How can a binder cover a surface where acidic, basic and hydrophobic side chains lie side by side, when stripping water from a charge is costly? A helix of a DUF6176 family protein, with its neighbouring strands and loops, poses this problem for a nanobody. All structures and outcomes here are computed rather than measured, and real binding may differ.

Target: MRAELTRFRVLPGHSAVVEEWMAFLRRHEAAVRETLPAEKMHVESVFTETVDGVQYLYWYSVQGEGGASVADSTHWLGRVHLDYWDRCIDPDYPPQDLTLCQHVTSQEVEAAARATQ

Starting nanobody: EVQLVESGGGLVQPGGSLRLSCAASGFTFSLYFMSWVRQAPGKGLEWIGRITLSSYTKYNPSLKSLVTISRDNSKNTLYLQMNSLRAEDTATYYCARLNFTFDLRIKGISSVIDYWGQGTTVTVSS

Backbone model:
């Protein structure tokens, strides 16, 4: 399993678009779940904070082996993601991959993740 | 089957305006980015712009002041409004469907036109 955390910067004044985007994901949770098996995605979480008036999104993922290939998203959800991303993510701020210092999961979770392989 | 059918082309005077339409069928139009491209006689393809699901647009900087792209998802129709037309705007205009390769892991987006219309010809002449 590989855990990653990536920070994105939101364009100034676009927090409402982020809220709409996150509400969309929650409303369509079943569709989001449909994309996970092909990607070998075990966990995907999105966090946000605002620091000194600047909003950031944090995209956390835990992924199994063999699911790291570039996904050509034919699922309609990918196109909606791109629409929101294009509207509110700052293109002048390169995505920042945070350094993983420690990652631990329970034996039960690890066993369940291996069983899906 | 995916179909894109352009209409509204024809002869227009310099300084005139024209609105092109593209009727889409065979796919869920409201879930695709769409684009306009043109080709002047004897020239290569020139990208005009694209529109997102939520009607956000980006344009070729050299054409930005001359064109407006819009869509009506309830009619499955894409539009191109052109104003202050010049002889150099004489071209065949194509409606195109965009698809994106998006991979959150590499944090990259690449777009590709996966379907084209047959085009409609605009001639700007006195």
């Amino acid at each position: 399993m590989r855990a990653e955390l990536t920070r994105f910067r939101v364009l100034p004044g676009h927090s409402a678009v982020v809220e709409e985007w996150m509400a969309f994901l929650r409303r369509h949770e079943a569709a989001v779940r449909e994309t996970l098996p092909a990607e070998k995605m075990h966990v995907e979480s999105v966090f946000t904070e605002t620091v000194d008036g600047v909003q950031y999104l944090y995209w956390y993922s835990v992924q199994g082996e063999g699911g790291a290939s570039v996904a050509d998203s034919t699922h309609w959800l990918g196109r909606v993601h791109l629409d929101y991303w294009d509207r509110c993510i700052d293109p002048d701020y390169p995505p920042q991959d945070l350094t993983l210092c420690q990652h631990v999961t329970s034996q039960e979770v690890e066993a369940a993740a291996r069983a899906t392989q | 089957e995916v179909q894109l059918v352009e209409s509204g082309g024809g002869l227009v005077q310099p300084g005139g305006s024209l609105r092109l339409s593209c009727a889409a069928s065979g796919f869920t139009f409201s879930l695709y980015f769409m684009s306009w491209v043109r080709q002047a006689p004897g020239k290569g393809l020139e990208w005009i712009g694209r529109i997102t699901l939520s009607s956000y647009t980006k344009y070729n900087p050299s054409l930005k002041s001359l064109v407006t792209i819009s869509r009506d998802n309830s009619k499955n129709t894409l539009y191109l409004q052109m104003n202050s037309l010049r002889a150099e705007d004489t071209a065949t205009y194509y409606c195109a469907r965009l698809n994106f390769t998006f991979d959150l892991r590499i944090k990259g987006i690449s777009s590709v036109i996966d379907y084209w219309g047959q085009g409609t010809t605009v001639t700007v002449s006195s």

Numbering runs sequentially along each chain, not by an antibody scheme. Residues belong to the binder unless marked as the target's. The baseline is the best design so far.

## Variant 1

Q: Ser54 in CDR2 has no assignable contacts, because the starting nanobody cannot be placed reliably. Following p.Ser54Asn, how does predicted binding compare with the baseline?

A: It is predicted to be worse. Placement remains uncertain, so contacts offer no explanation.

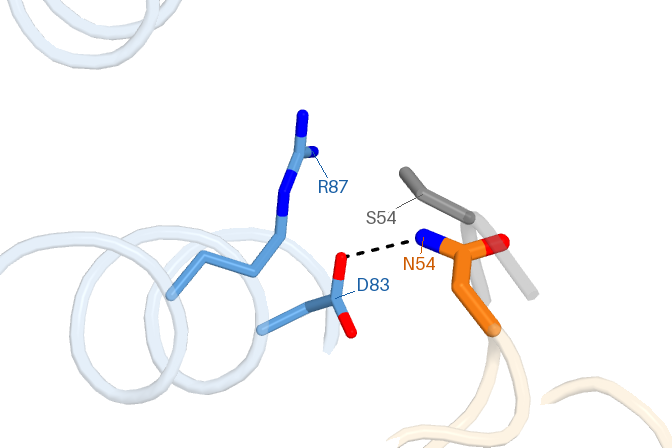
Close-up of p.Ser54Asn, with the old side chain gray, the new one orange, and target Asp83 and Arg87 blue. Each close-up shows one of several predicted models, with close polar atoms joined by dashes; the discussion ignores those that don't recur across predictions.

## Variant 2

Q: Tyr56 in CDR2 likewise has no known partner. Characterise the predicted effect of p.Tyr56Glu.

A: Unfavourable: modelled binding suffers. Without a dependable pose, the cause is unclear. Tyr56 stays.

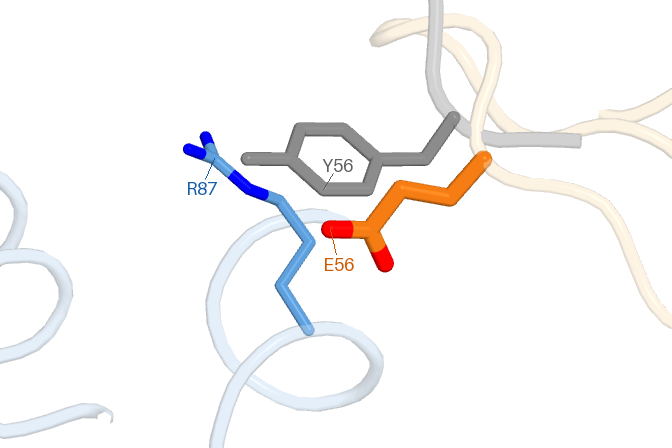
p.Tyr56Glu beside target Arg87.

## Variant 3

Q: The contacts of Arg105 in CDR3 are also unknown. Predict the direction in which p.Arg105Lys shifts affinity.

A: Upward; predicted affinity rises, and this becomes the baseline. The nanobody now takes a defined pose, but Lys105 makes no consistent target contact that would explain the gain.

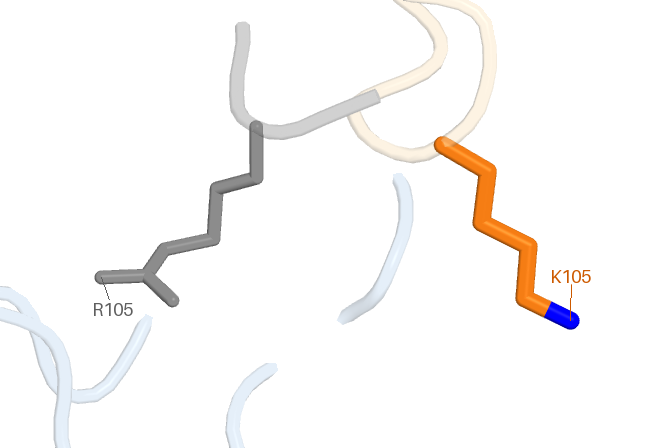
p.Arg105Lys, with the old binder overlaid on the new pose and no target residue close enough to draw.

## Variant 4

Q: Ser54 now hydrogen-bonds to target Asp83 through both backbone and side chain. How does p.Ser54Gly compare with the baseline?

A: It is predicted to bind worse, and its placement becomes uncertain. Glycine lacks the hydroxyl and may loosen the loop. Since asparagine also fared worse, a small polar group seems preferred.

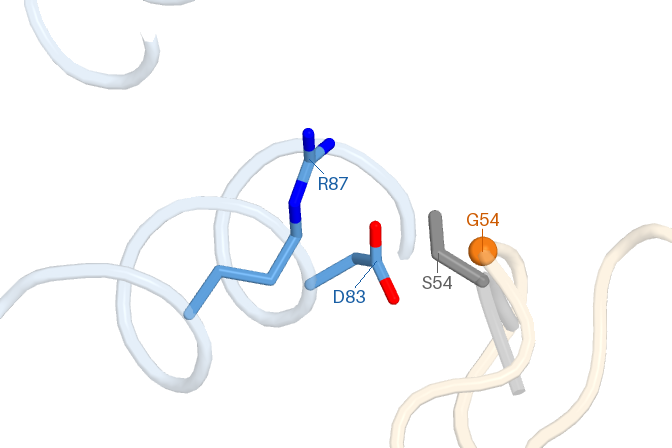
p.Ser54Gly beside target Asp83 and Arg87.

## Variant 5

Q: Asn99 in CDR3 only grazes target Arg79. Characterise the effect of p.Asn99Asp.

A: Neutral: predicted binding is about the same, so Asn99 stays. Asp99 forms a salt bridge with target Arg79, but the cost of desolvating both charges may cancel the benefit.

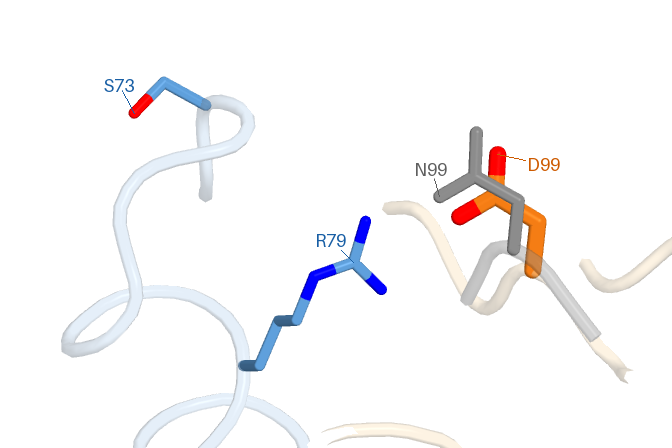
p.Asn99Asp beside target Ser73 and Arg79.

## Variant 6

Q: Leu31 in CDR1 rests against target Trp76. Which way does p.Leu31Trp shift affinity?

A: Downward; predicted affinity drops. No reliable pose emerges, so it is only a guess that the indole is too bulky here.

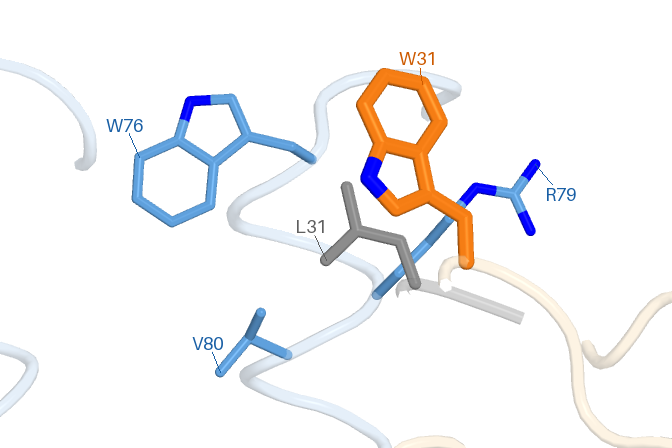
p.Leu31Trp beside target Trp76, Arg79 and Val80.

## Variant 7

Q: Thr52 in CDR2 hydrogen-bonds to target Asp83. Following p.Thr52Asn, how does the binder compare?

A: It is predicted to bind better and becomes the baseline. Asn52 lies against target Asp83 and hydrogen-bonds to both it and target Asp86, suggesting that the longer amide suits this acidic pair. Meanwhile, Ser54 gains packing with target Arg87, and Leu31 eases away from target Trp76.

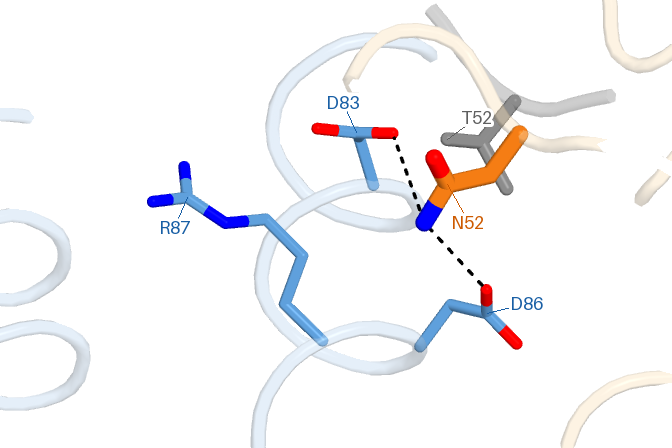
p.Thr52Asn beside target Asp83, Asp86 and Arg87.

## Variant 8

Q: Leu31 now only brushes target Trp76, Arg79 and Val80. Characterise the effect of p.Leu31Val.

A: Unfavourable: predicted binding suffers. Val31 packs against target Arg79, but CDR3 loses a hydrogen bond to target Ser73 and packing with target Val70 and Thr6. The shorter side chain may change how the nanobody sits.

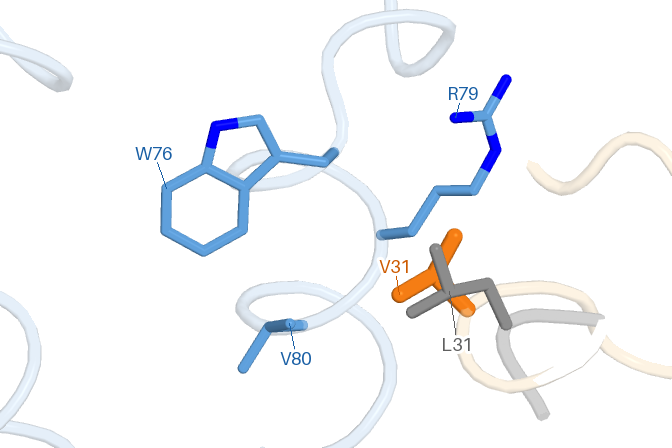
p.Leu31Val beside target Trp76, Arg79 and Val80.

## Variant 9

Q: In the present baseline, Tyr56 lies against target Arg87. Predict how p.Tyr56Glu shifts affinity.

A: Upward; predicted affinity rises, and Glu56 is carried forward. It keeps the packing with target Arg87, whose positive charge may offset repulsion from nearby target Asp86. CDR3 packing rearranges, and hydrogen bonds from Asn52 to target Asp83 and Asn99 to target Ser73 disappear. The same mutation lost in variant 2, so its value appears to depend on the surrounding design.

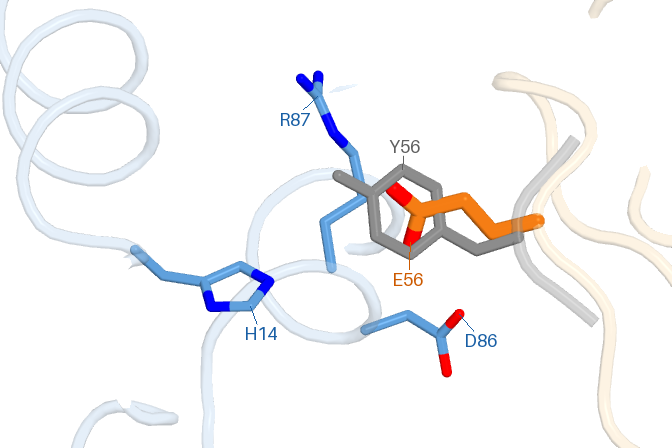
p.Tyr56Glu beside target His14, Asp86 and Arg87.

## Variant 10

Q: Leu31 again rests on target Trp76. How does p.Leu31Ile compare with the baseline?

A: Its modelled binding is worse. Ile31 contacts target Trp76 and Arg79, but backbone hydrogen bonds from Ser54 to target Asp83 and Phe102 to target Ala71 are lost. As with valine, branching near the backbone may disturb the fit. Leu31 stays.

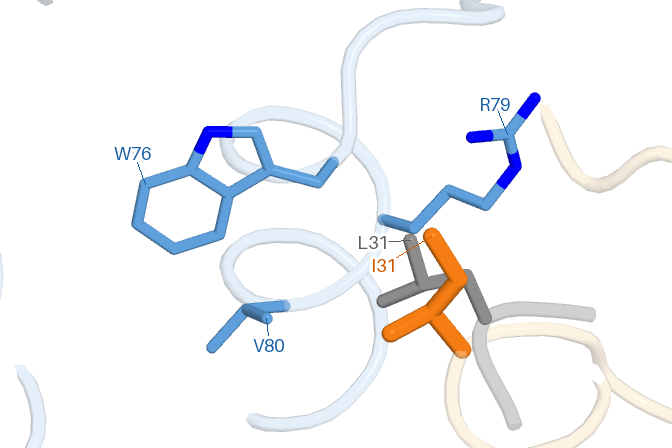
p.Leu31Ile beside target Trp76, Arg79 and Val80.

## Variant 11

Q: Phe33 in CDR1 lies across target Asp83 and Asp86. Characterise the effect of p.Phe33Leu.

A: Strongly unfavourable: predicted binding suffers greatly. Leu33 scarcely reaches target Asp83. Despite new contacts elsewhere, Asn52 and Ser54 lose their hydrogen bonds to the acidic pair. The broad ring probably seats the target helix against CDR2.

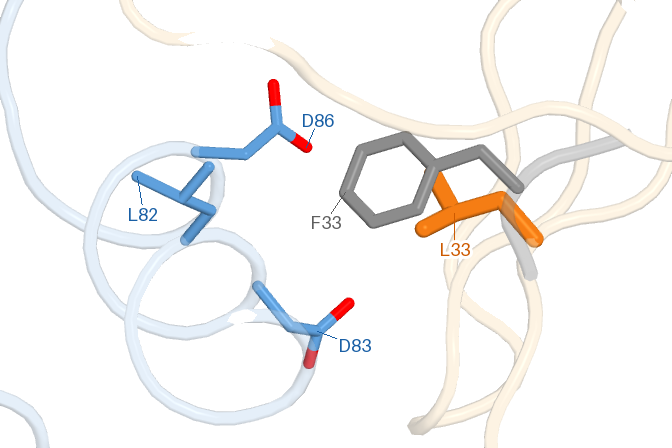
p.Phe33Leu beside target Leu82, Asp83 and Asp86.

## Variant 12

Q: Arg50 in CDR2 forms a salt bridge with target Asp86. Which way does p.Arg50His shift affinity?

A: Downward; predicted affinity drops sharply. Histidine, shorter and mostly uncharged, makes only a hydrogen bond to target Asp86. Contacts also change elsewhere, with Phe102 releasing target Ala71 and Leu82, but the missing charge pair is the likeliest cause.

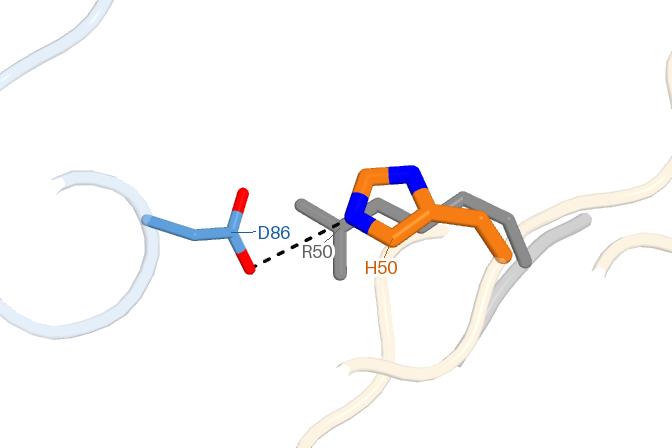
p.Arg50His beside target Asp86.

## Variant 13

Q: Asp103 in CDR3 packs against target Val70. Following p.Asp103Ser, how does the binder compare?

A: It is predicted to bind comparably, so Asp103 stays. The pose shifts, and Ser103 skims target Glu39 and His81. Leu104 trades a backbone hydrogen bond with target Ser69 for one with target Glu39; such exchanges seem to balance.

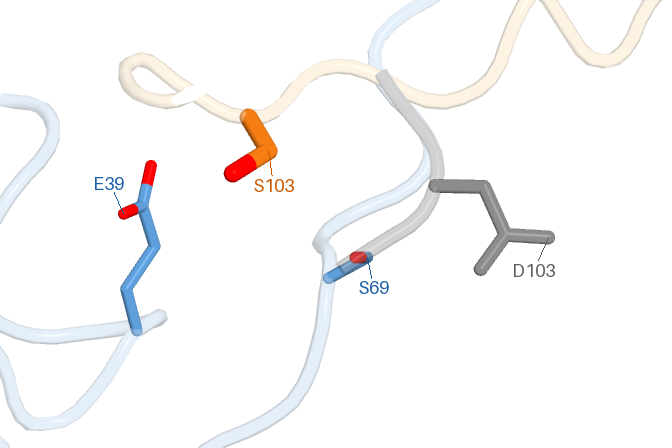
p.Asp103Ser beside target Glu39 and Ser69, with the old binder overlaid on the new pose.

## Variant 14

Q: Ile109 in CDR3 sits against target Trp85 and Asp86. Characterise the effect of p.Ile109Trp.

A: Neutral: computed binding hardly changes, and Ile109 stays. Trp109 covers target Leu82 and Trp85. New packing elsewhere in CDR3 may be offset by losses, including the salt bridge from Lys107 to target Asp97.

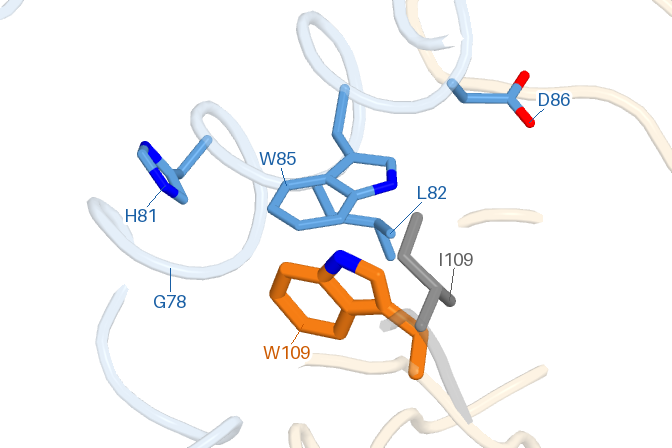
p.Ile109Trp beside target Gly78, His81, Leu82, Trp85 and Asp86.

## Variant 15

Q: Phe100 in CDR3 makes only glancing contact with target Leu82 and Asp86. Predict how p.Phe100Val shifts affinity.

A: Upward; predicted affinity rises, and Val100 joins the baseline. It nestles against target Leu82, while Lys107 gains packing with target Asp97. The compact side chain probably fits well enough to outweigh lost contacts, including backbone hydrogen bonds at Ser54 and Phe102.

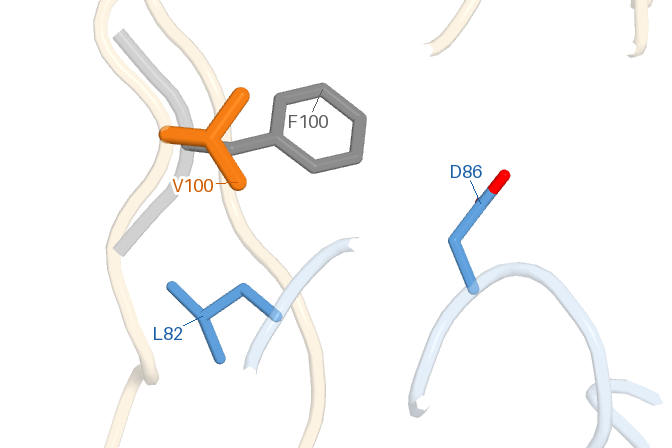
p.Phe100Val beside target Leu82 and Asp86.

## Variant 16

Q: Lys105 has no lasting partner on the target. How does the reversal p.Lys105Arg compare with the baseline?

A: Predicted binding is comparable, and Lys105 stays. Arginine finds no steady partner either. Lysine's earlier advantage apparently depends on context and remains unexplained.

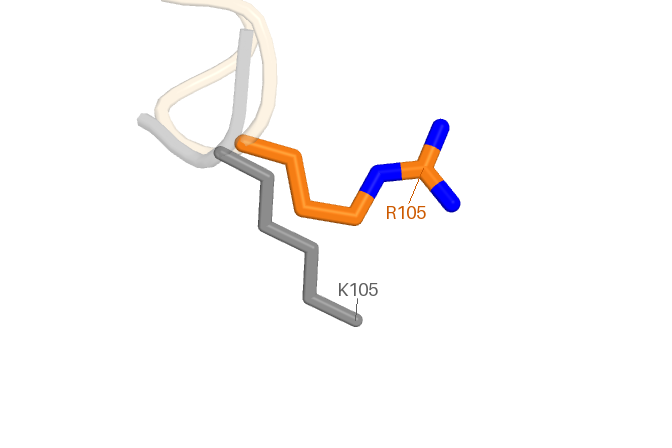
p.Lys105Arg, with no target residue close enough to draw.

## What the target wants

The best design combines p.Thr52Asn, p.Tyr56Glu, p.Phe100Val and p.Arg105Lys. It is predicted to bind far better than the start, with a confidently modelled interface.

Final nanobody: EVQLVESGGGLVQPGGSLRLSCAASGFTFSLYFMSWVRQAPGKGLEWIGRINLSSETKYNPSLKSLVTISRDNSKNTLYLQMNSLRAEDTATYYCARLNVTFDLKIKGISSVIDYWGQGTTVTVSS

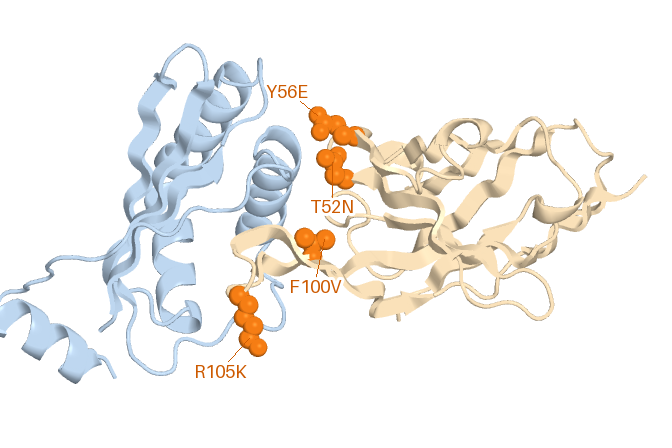
The final complex, with the target pale blue, the binder pale orange, and side chains that differ from the start as orange spheres.

The predictions favour a binder organised around target Asp83 and Asp86. They call for an aromatic ring at 33 over that pair, arginine at 50 joining Lys58 in salt bridges to target Asp86, and hydrogen-bond donors Asn52 and Ser54. In this setting, glutamate at 56 suits target Arg87.

Hydrophobic Val100, Phe102 and Ile109 together cover target Leu82 and Trp85, with a compact side chain preferred at 100. Leu31 meets target Trp76, Tyr32 hydrogen-bonds to target Arg79, and Lys107 pairs with target Glu4 and Asp97. Positions 32, 58, 102 and 107 are never varied, so their roles rest on modelled contacts alone.

The predictions argue most strongly against losing the ring at 33 or the charge at 50. They also disfavour glycine or asparagine at 54, and tryptophan or the β-branched valine and isoleucine at 31. An extra salt bridge at 99 or more bulk at 109 brings no expected gain.